# Editing a minibinder against a DUF192 domain-containing protein

The target was a DUF192 domain-containing protein from an Armatimonadota bacterium.

Target sequence: MKAALVALAALFLLAGCERSAPESQSTEVEPPLSDNSQGGSRRAPPEARRTPLDSIPTILLKVKDTEITAWVADTDEVRTEGLMFVTEDQMPEDCGMLFVFPDVDYLGFWMKNTLIPLDIAFLRSDGTIVTIHTMSALDESTYRSTEPAQYALEMHAGWFDRHGVNVGDKVDLSALVGEVEE

Starting binder: MKKIEDYFDEVGLSKSRRKFLKKRIKEDYGEKEEMSEEEMVEFLEDEVEERKEFSMQVMVFVERLLEYLKKKKQ

Predicted starting complex, target first:
């Protein structure tokens, strides 16, 4: 539990997003082909996760009648990576990722480098679900909100259906922040 | 050449979106206050392409500004 000290972890002791199963140290070596990047302004494509999941803060959310734990992606860096390279063992059933945007607009997501299938719900500012998609692993087509939204919530594929959650239902976002930034 | 803010004004970008794009422009082009339309289109095209390479999310407002600039003669 020593990592809990670093990130207000005292409040996150109950977060269910971290797997407790021991992880073998099959760590790996340096990637062998690293010269695929070119000069210019483009970044090299990622080959592995850059932000450890356990470094991302979590909150408790109530989705209709079910409580979940959500990683909060409220910076461009965390939103950009999302759940790329996450394996099923790293994401418990009632854990997800809440994407938080500073503005309301149409949102779009795809599943590049995303190894497990996911459901996505797009939410208005008040937490109302306006669009739900089930997304296939590695699908590079774009999944879009049908209305402007301010949040997106990703769960395991089928999660919303299994919990009777449909368009029009609410996510209680009151735990998200006390202060709304400008 | 035109002030970078003037491009943003034409599509009404929010304060946070302007801050984001200015940061990206600075990272890629250094300190600039003005860009030609060709430079701006090239920057936005690169942003869209880079996101396809490393991002789970699509930045719809970037695509919208790019489309606007390409269609300005319509």
């Amino acid at each position: 539990m020593k990592a809990a000290l670093v990130a207000l972890a005292a409040l996150f002791l109950l977060a269910g997003c971290e797997r407790s199963a021991p992880e073998s140290q099959s760590t790996e070596v340096e990637p062998p082909l690293s010269d695929n990047s070119q000069g210019g302004s483009r970044r090299a494509p990622p080959e592995a996760r850059r932000t450890p999941l356990d470094s991302i803060p979590t909150i408790l959310l109530k989705v209709k009648d079910t409580e979940i734990t959500a990683w909060v992606a409220d910076t461009d860096e965390v939103r950009t990576e999302g759940l790329m390279f996450v394996t099923e063992d790293q994401m418990p059933e009632d854990c997800g990722m809440l994407f938080v945007f500073p503005d309301v607009d149409y949102l779009g997501f795809w599943m590049k480098n995303t190894l497990i299938p996911l459901d996505i719900a797009f939410l208005r500012s008040d937490g109302t679900i306006v669009t739900i998609h089930t997304m296939s692993a590695l699908d590079e087509s774009t999944y879009r909100s049908t209305e402007p939204a301010q949040y997106a919530l990703e769960m395991h594929a089928g999660w919303f259906d299994r919990h009777g959650v449909n368009v029009g239902d609410k996510v209680d976002l009151s735990a998200l922040v006390g202060e709304v930034e400008e | 050449m035109k002030k970078i803010e003037d491009y943003f004004d034409e599509v009404g970008l929010s304060k946070s979106r302007r801050k984001f794009l200015k940061k990206r422009i600075k990272e890629d082009y250094g300190e600039k206050e003005e860009m030609s339309e060709e430079e701006m289109v090239e920057f936005l095209e690169d942003e869209v392409e880079e996101r396809k390479e490393f991002s789970m999310q699509v930045m719809v407002f970037v695509e919208r500004l790019l489309e606007y600039l390409k269609k300005k003669k319509q």

All structures and outcomes here were computed, with effects judged by comparing predicted interfaces rather than by experiment.

## Polar contacts on either side of the central loop

S16K was predicted to bind worse than the starting design. The binder's Ser16 had rested against target Pro102 and hydrogen-bonded to Asp103. The variant could not be placed reliably, but lysine may have been too long for that close contact.

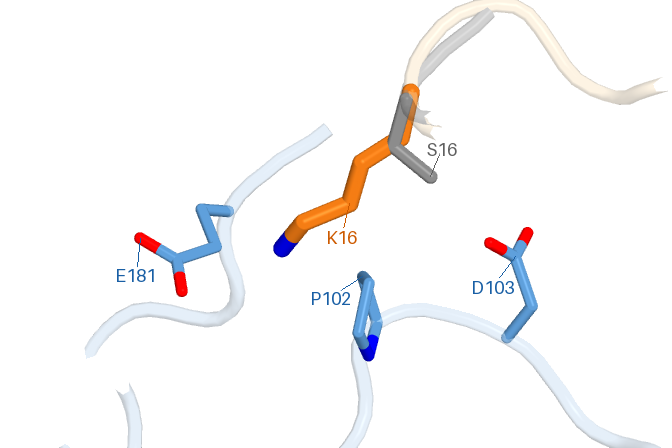
S16K overlaid on the earlier pose near target Pro102 and Asp103, with the old side chain gray, the new one orange and target residues blue. The close-ups each come from a single predicted structure, whose polar contacts are dashed; some don't hold up in repeat predictions, and the text doesn't count them.

K52L ranked far worse. Lys52, in the binder's third helix, had lain against target Trp110 and made a backbone hydrogen bond to Lys112. No dependable pose emerged with leucine, whose shorter, branched side chain perhaps fitted the indole less well.

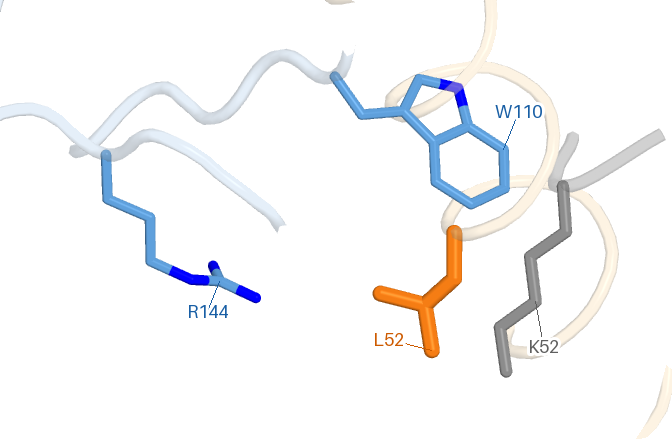
K52L overlaid on the earlier pose, with target Trp110 and Arg144.

With S55D, the binder was less likely to bind, by the model. Ser55, in its central loop, had touched target Thr80 and hydrogen-bonded through its backbone to Trp110. The new pose was uncertain, though a carboxylate near target Asp76 would plausibly be unwelcome.

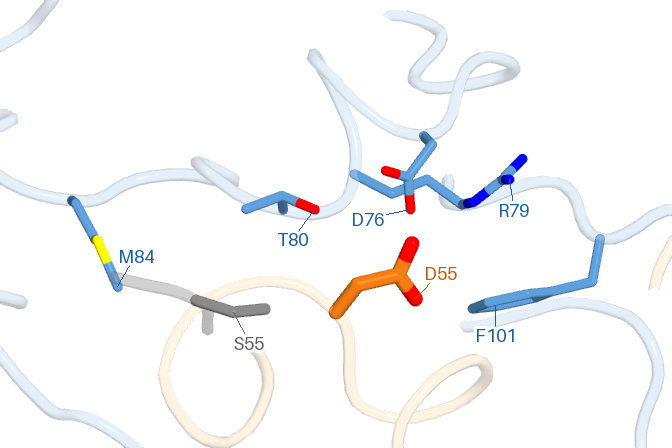
S55D overlaid on the earlier pose near target Asp76 and Thr80.

E63R scored far below the running best, still the starting design. Glu63, in the binder's fourth helix, had formed a salt bridge with target Arg144. Reversing the charge probably turned attraction into repulsion, although no trustworthy pose was available to show it.

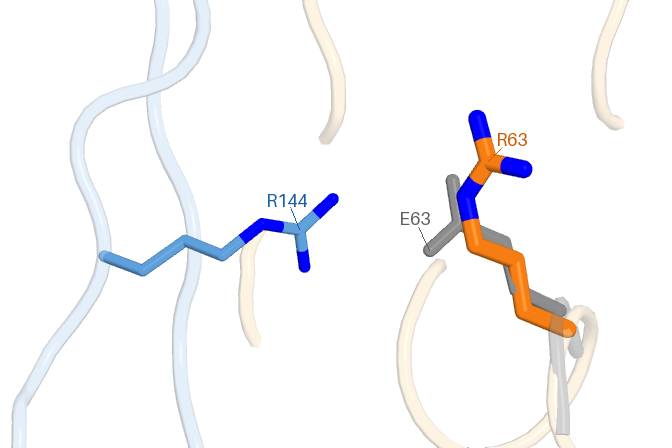
E63R overlaid on the earlier pose beside target Arg144.

S16V+S55G ranked about level and was not kept. Val16 still touched target Pro102 but lost the hydrogen bond to Asp103, while Gly55 kept the backbone bond to Trp110 and gave up Thr80. Other contacts shifted both ways, including a new bond from binder Arg17 to the backbone of target Val104. Neither serine hydroxyl seemed indispensable.

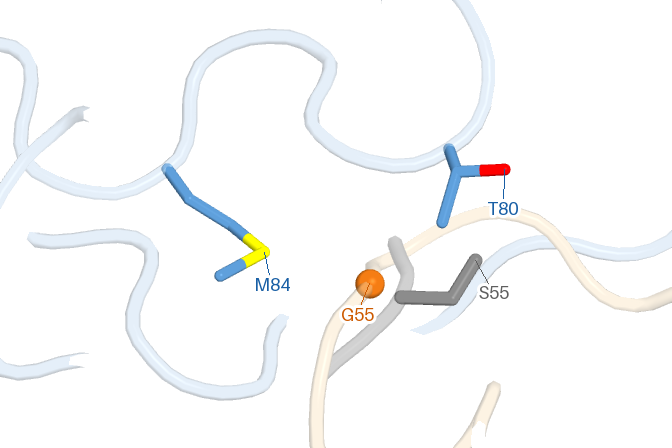
S55G with target Thr80 and Met84.

## The helices flanking the loop

E50V made no appreciable difference to predicted binding and was set aside. Glu50, in the binder's third helix, had only grazed target Ser41, Arg42 and Arg43, and valine found no lasting partner, so little was apparently at stake.

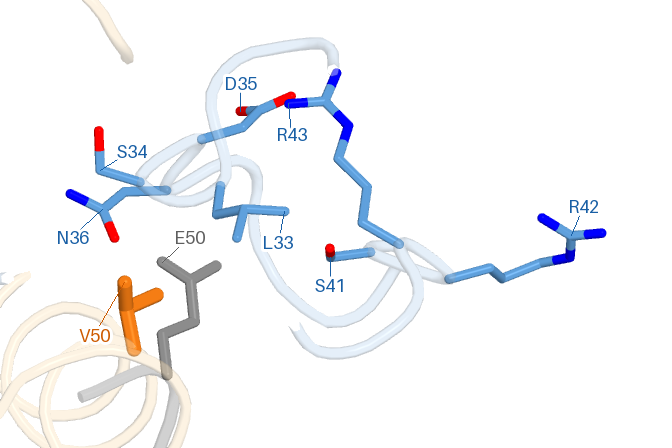
E50V near target Ser41, Arg42 and Arg43.

V60T+E63L was predicted to bind worse. In the binder's fourth helix, Val60 had nestled against target Tyr106 and Leu107, and Glu63 had paired with Arg144. Making the first contact more polar or removing the second's charge could each have hurt; the pose was too uncertain to say more.

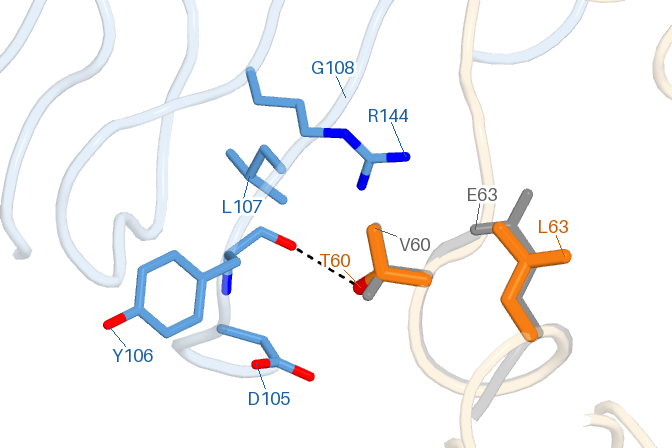
V60T+E63L with target Tyr106, Leu107 and Arg144.

## The Asp103 patch and the central loop

S14D ranked below the running best. The binder's loop residue Ser14 had hydrogen-bonded to target Asp103. The variant had no well-defined pose, but setting one carboxylate beside another was a likely cause.

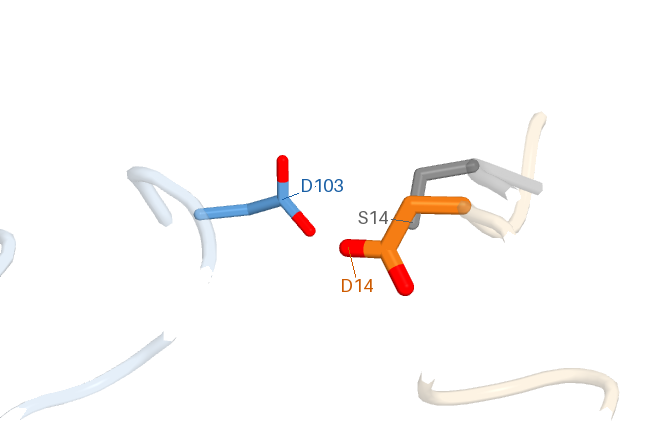
S14D beside target Asp103.

M56R+Q57E was far more likely to bind, by the model, and became the running best. The binder's Met56 had been held by backbone hydrogen bonds to target Thr80 and Trp110, its side chain among Gly82, Leu83, Thr114 and Glu154. Arg56 kept those bonds, leaned on Met84, hydrogen-bonded to Thr114 and the Trp110 backbone, and formed a salt bridge with Glu154. Arginine seemed to satisfy polar groups that methionine had merely covered.

Binder Glu57 retained Gln57's contact with target Phe101, lost Phe109 and sat near the like-charged Asp76. The arginine was thus the more plausible source of the gain, though neither edit was tested alone.

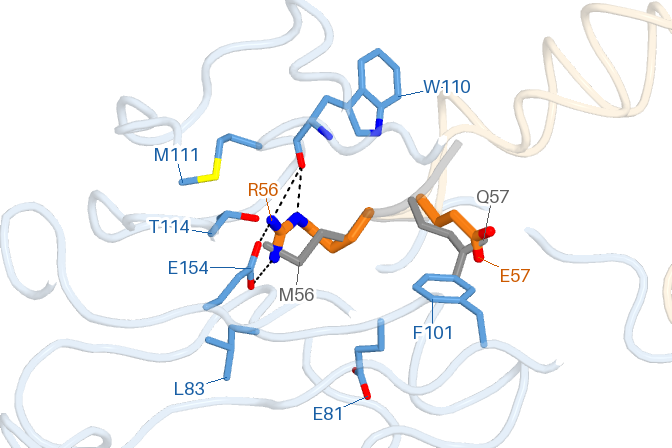
M56R+Q57E with target Phe101, Trp110, Thr114 and Glu154.

S14K+F54Y scored above that design and replaced it. Lys14 lay against target Asp103 where serine had hydrogen-bonded, bringing a complementary charge, and binder Ser16 gained a backbone bond to the same aspartate. Tyr54, in the third helix, touched target Arg43, Pro46 and Thr80 just as phenylalanine had. The credit could not be divided between the edits.

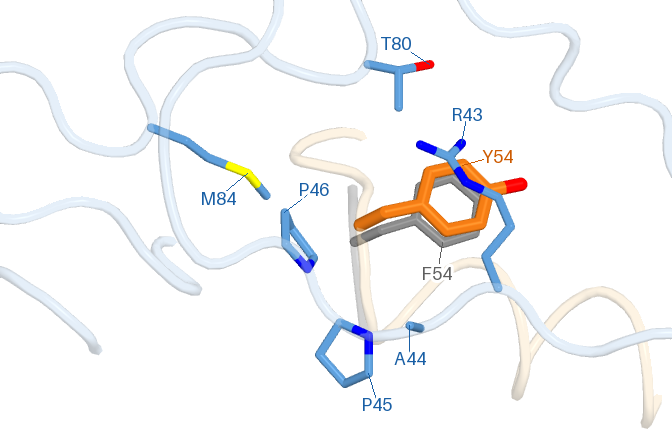
F54Y with target Arg43, Pro46 and Thr80.

R51K was predicted to bind far worse. In the starting design, third-helix Arg51 had made a salt bridge with target Asp76 and a hydrogen bond to Thr80. Lysine preserved the charge yet yielded no reliable pose, suggesting that the guanidinium's reach and hydrogen-bonding geometry mattered.

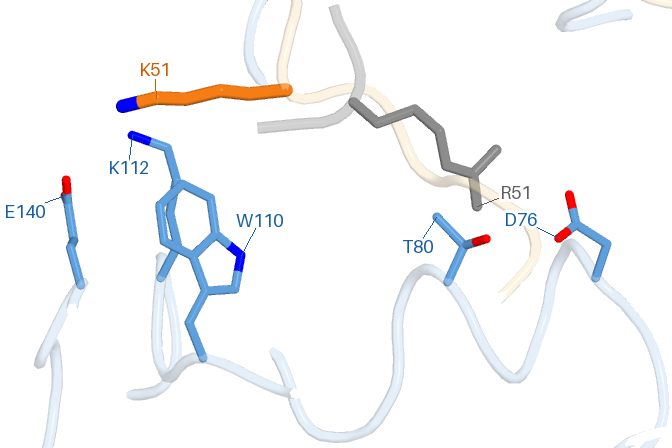
R51K overlaid on the earlier pose near target Asp76 and Thr80.

S16D+R56F fell far below the running best. Asp16 put a negative charge where serine had bonded to target Asp103, and Phe56 could not reproduce arginine's polar contacts with Thr114 and Glu154. Either might have been responsible, and the model settled on no clear arrangement.

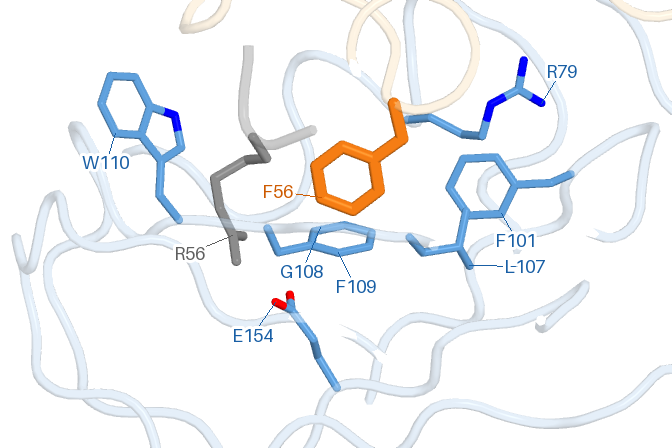
R56F overlaid on the earlier pose near target Phe109, Trp110 and Glu154.

## The rim and the fourth helix

E53K left the ranking essentially unchanged and was not carried forward. The binder's Glu53 had initially paired with target Lys112 but by now only brushed it. Lys53 approached the like-charged target Arg42, while binder Glu50 gained a hydrogen bond to the Arg43 backbone, perhaps offsetting that.

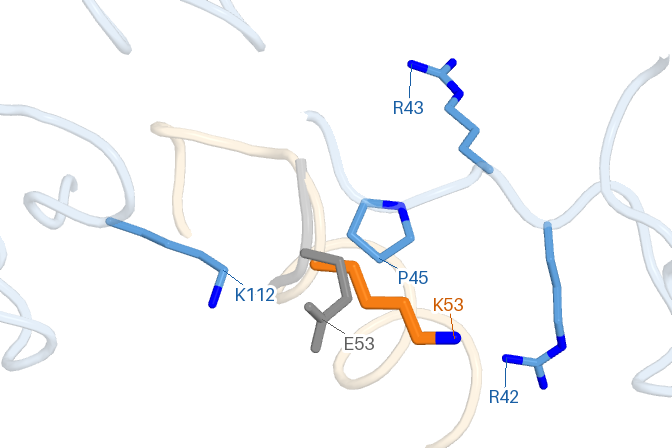
E53K with target Arg42, Arg43 and Lys112.

F61P ranked better and became the running best. Phe61 had scarcely reached target Asp105, whereas proline sat against it. Binder Lys14 gained a bond to the target's Val104 backbone, and Arg56 and Glu57 picked up Trp110 and Phe109, respectively. However, binder Val60 lost Leu107 and Glu63 lost its salt bridge. Proline is often accommodated near the start of a helix and may have adjusted how this one sat.

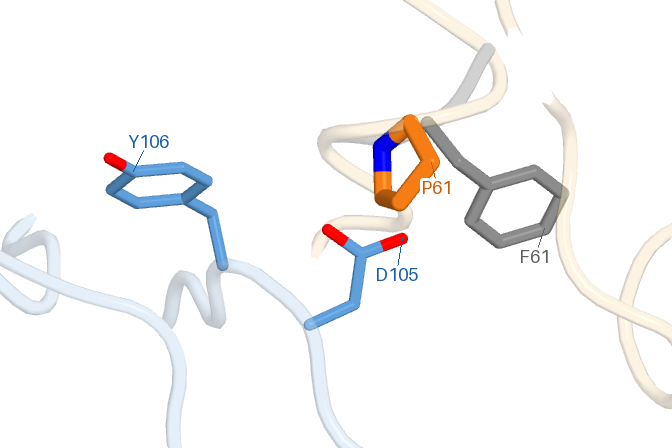
F61P beside target Asp105 and Tyr106.

R64I was predicted to bind better still and was kept. The binder's Arg64, originally paired with target Asp105, had come to rest on Tyr106. Ile64 made no persistent target contact, but binder Glu63 regained its salt bridge with Arg144. Any benefit was probably indirect, perhaps from removing a positive charge that competed for Glu63.

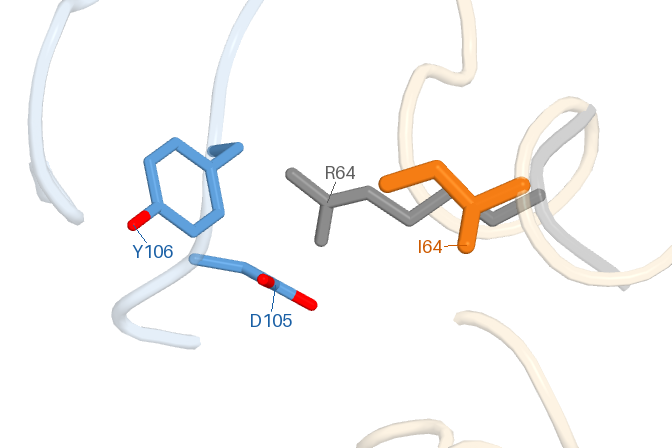
R64I near target Asp105 and Tyr106.

## What the target wants

The best design combined S14K+F54Y+M56R+Q57E+F61P+R64I. It ranked far above the start, with a confidently predicted interface.

Final binder: MKKIEDYFDEVGLKKSRRKFLKKRIKEDYGEKEEMSEEEMVEFLEDEVEERKEYSREVMVPVEILLEYLKKKKQ

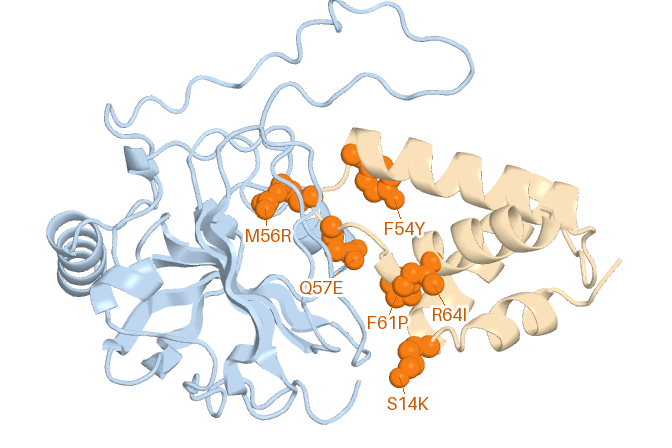
The final complex, with the target pale blue, the binder pale orange and side chains that differ from the start as orange spheres.

The predictions favored a central binder loop, residues 55 to 58, whose backbone hydrogen-bonded to target Thr80, Trp110 and Gly108. They favored a small, uncharged residue at 55 and arginine at 56, reaching target Thr114 and Glu154, although that arginine arrived together with Glu57.

Around this loop, the model preferred binder Arg51 against target Asp76, Lys52 along Trp110 and Glu63 opposite Arg144. Nonpolar Val60 and Pro61 suited the target's Tyr106 and Asp105 edge, and position 64 needed no direct contact. Near target Asp103, the favored design had lysine at binder position 14 and a compact, neutral residue at 16. Positions 50 and 53 tolerated the edits tried.

The predictions argued against acidic side chains at 14 or 55, lysine at 16 or 51, leucine at 52 and a positive charge at 63. Aspartate at 16 with phenylalanine at 56, and threonine at 60 with leucine at 63, were disfavored as pairs.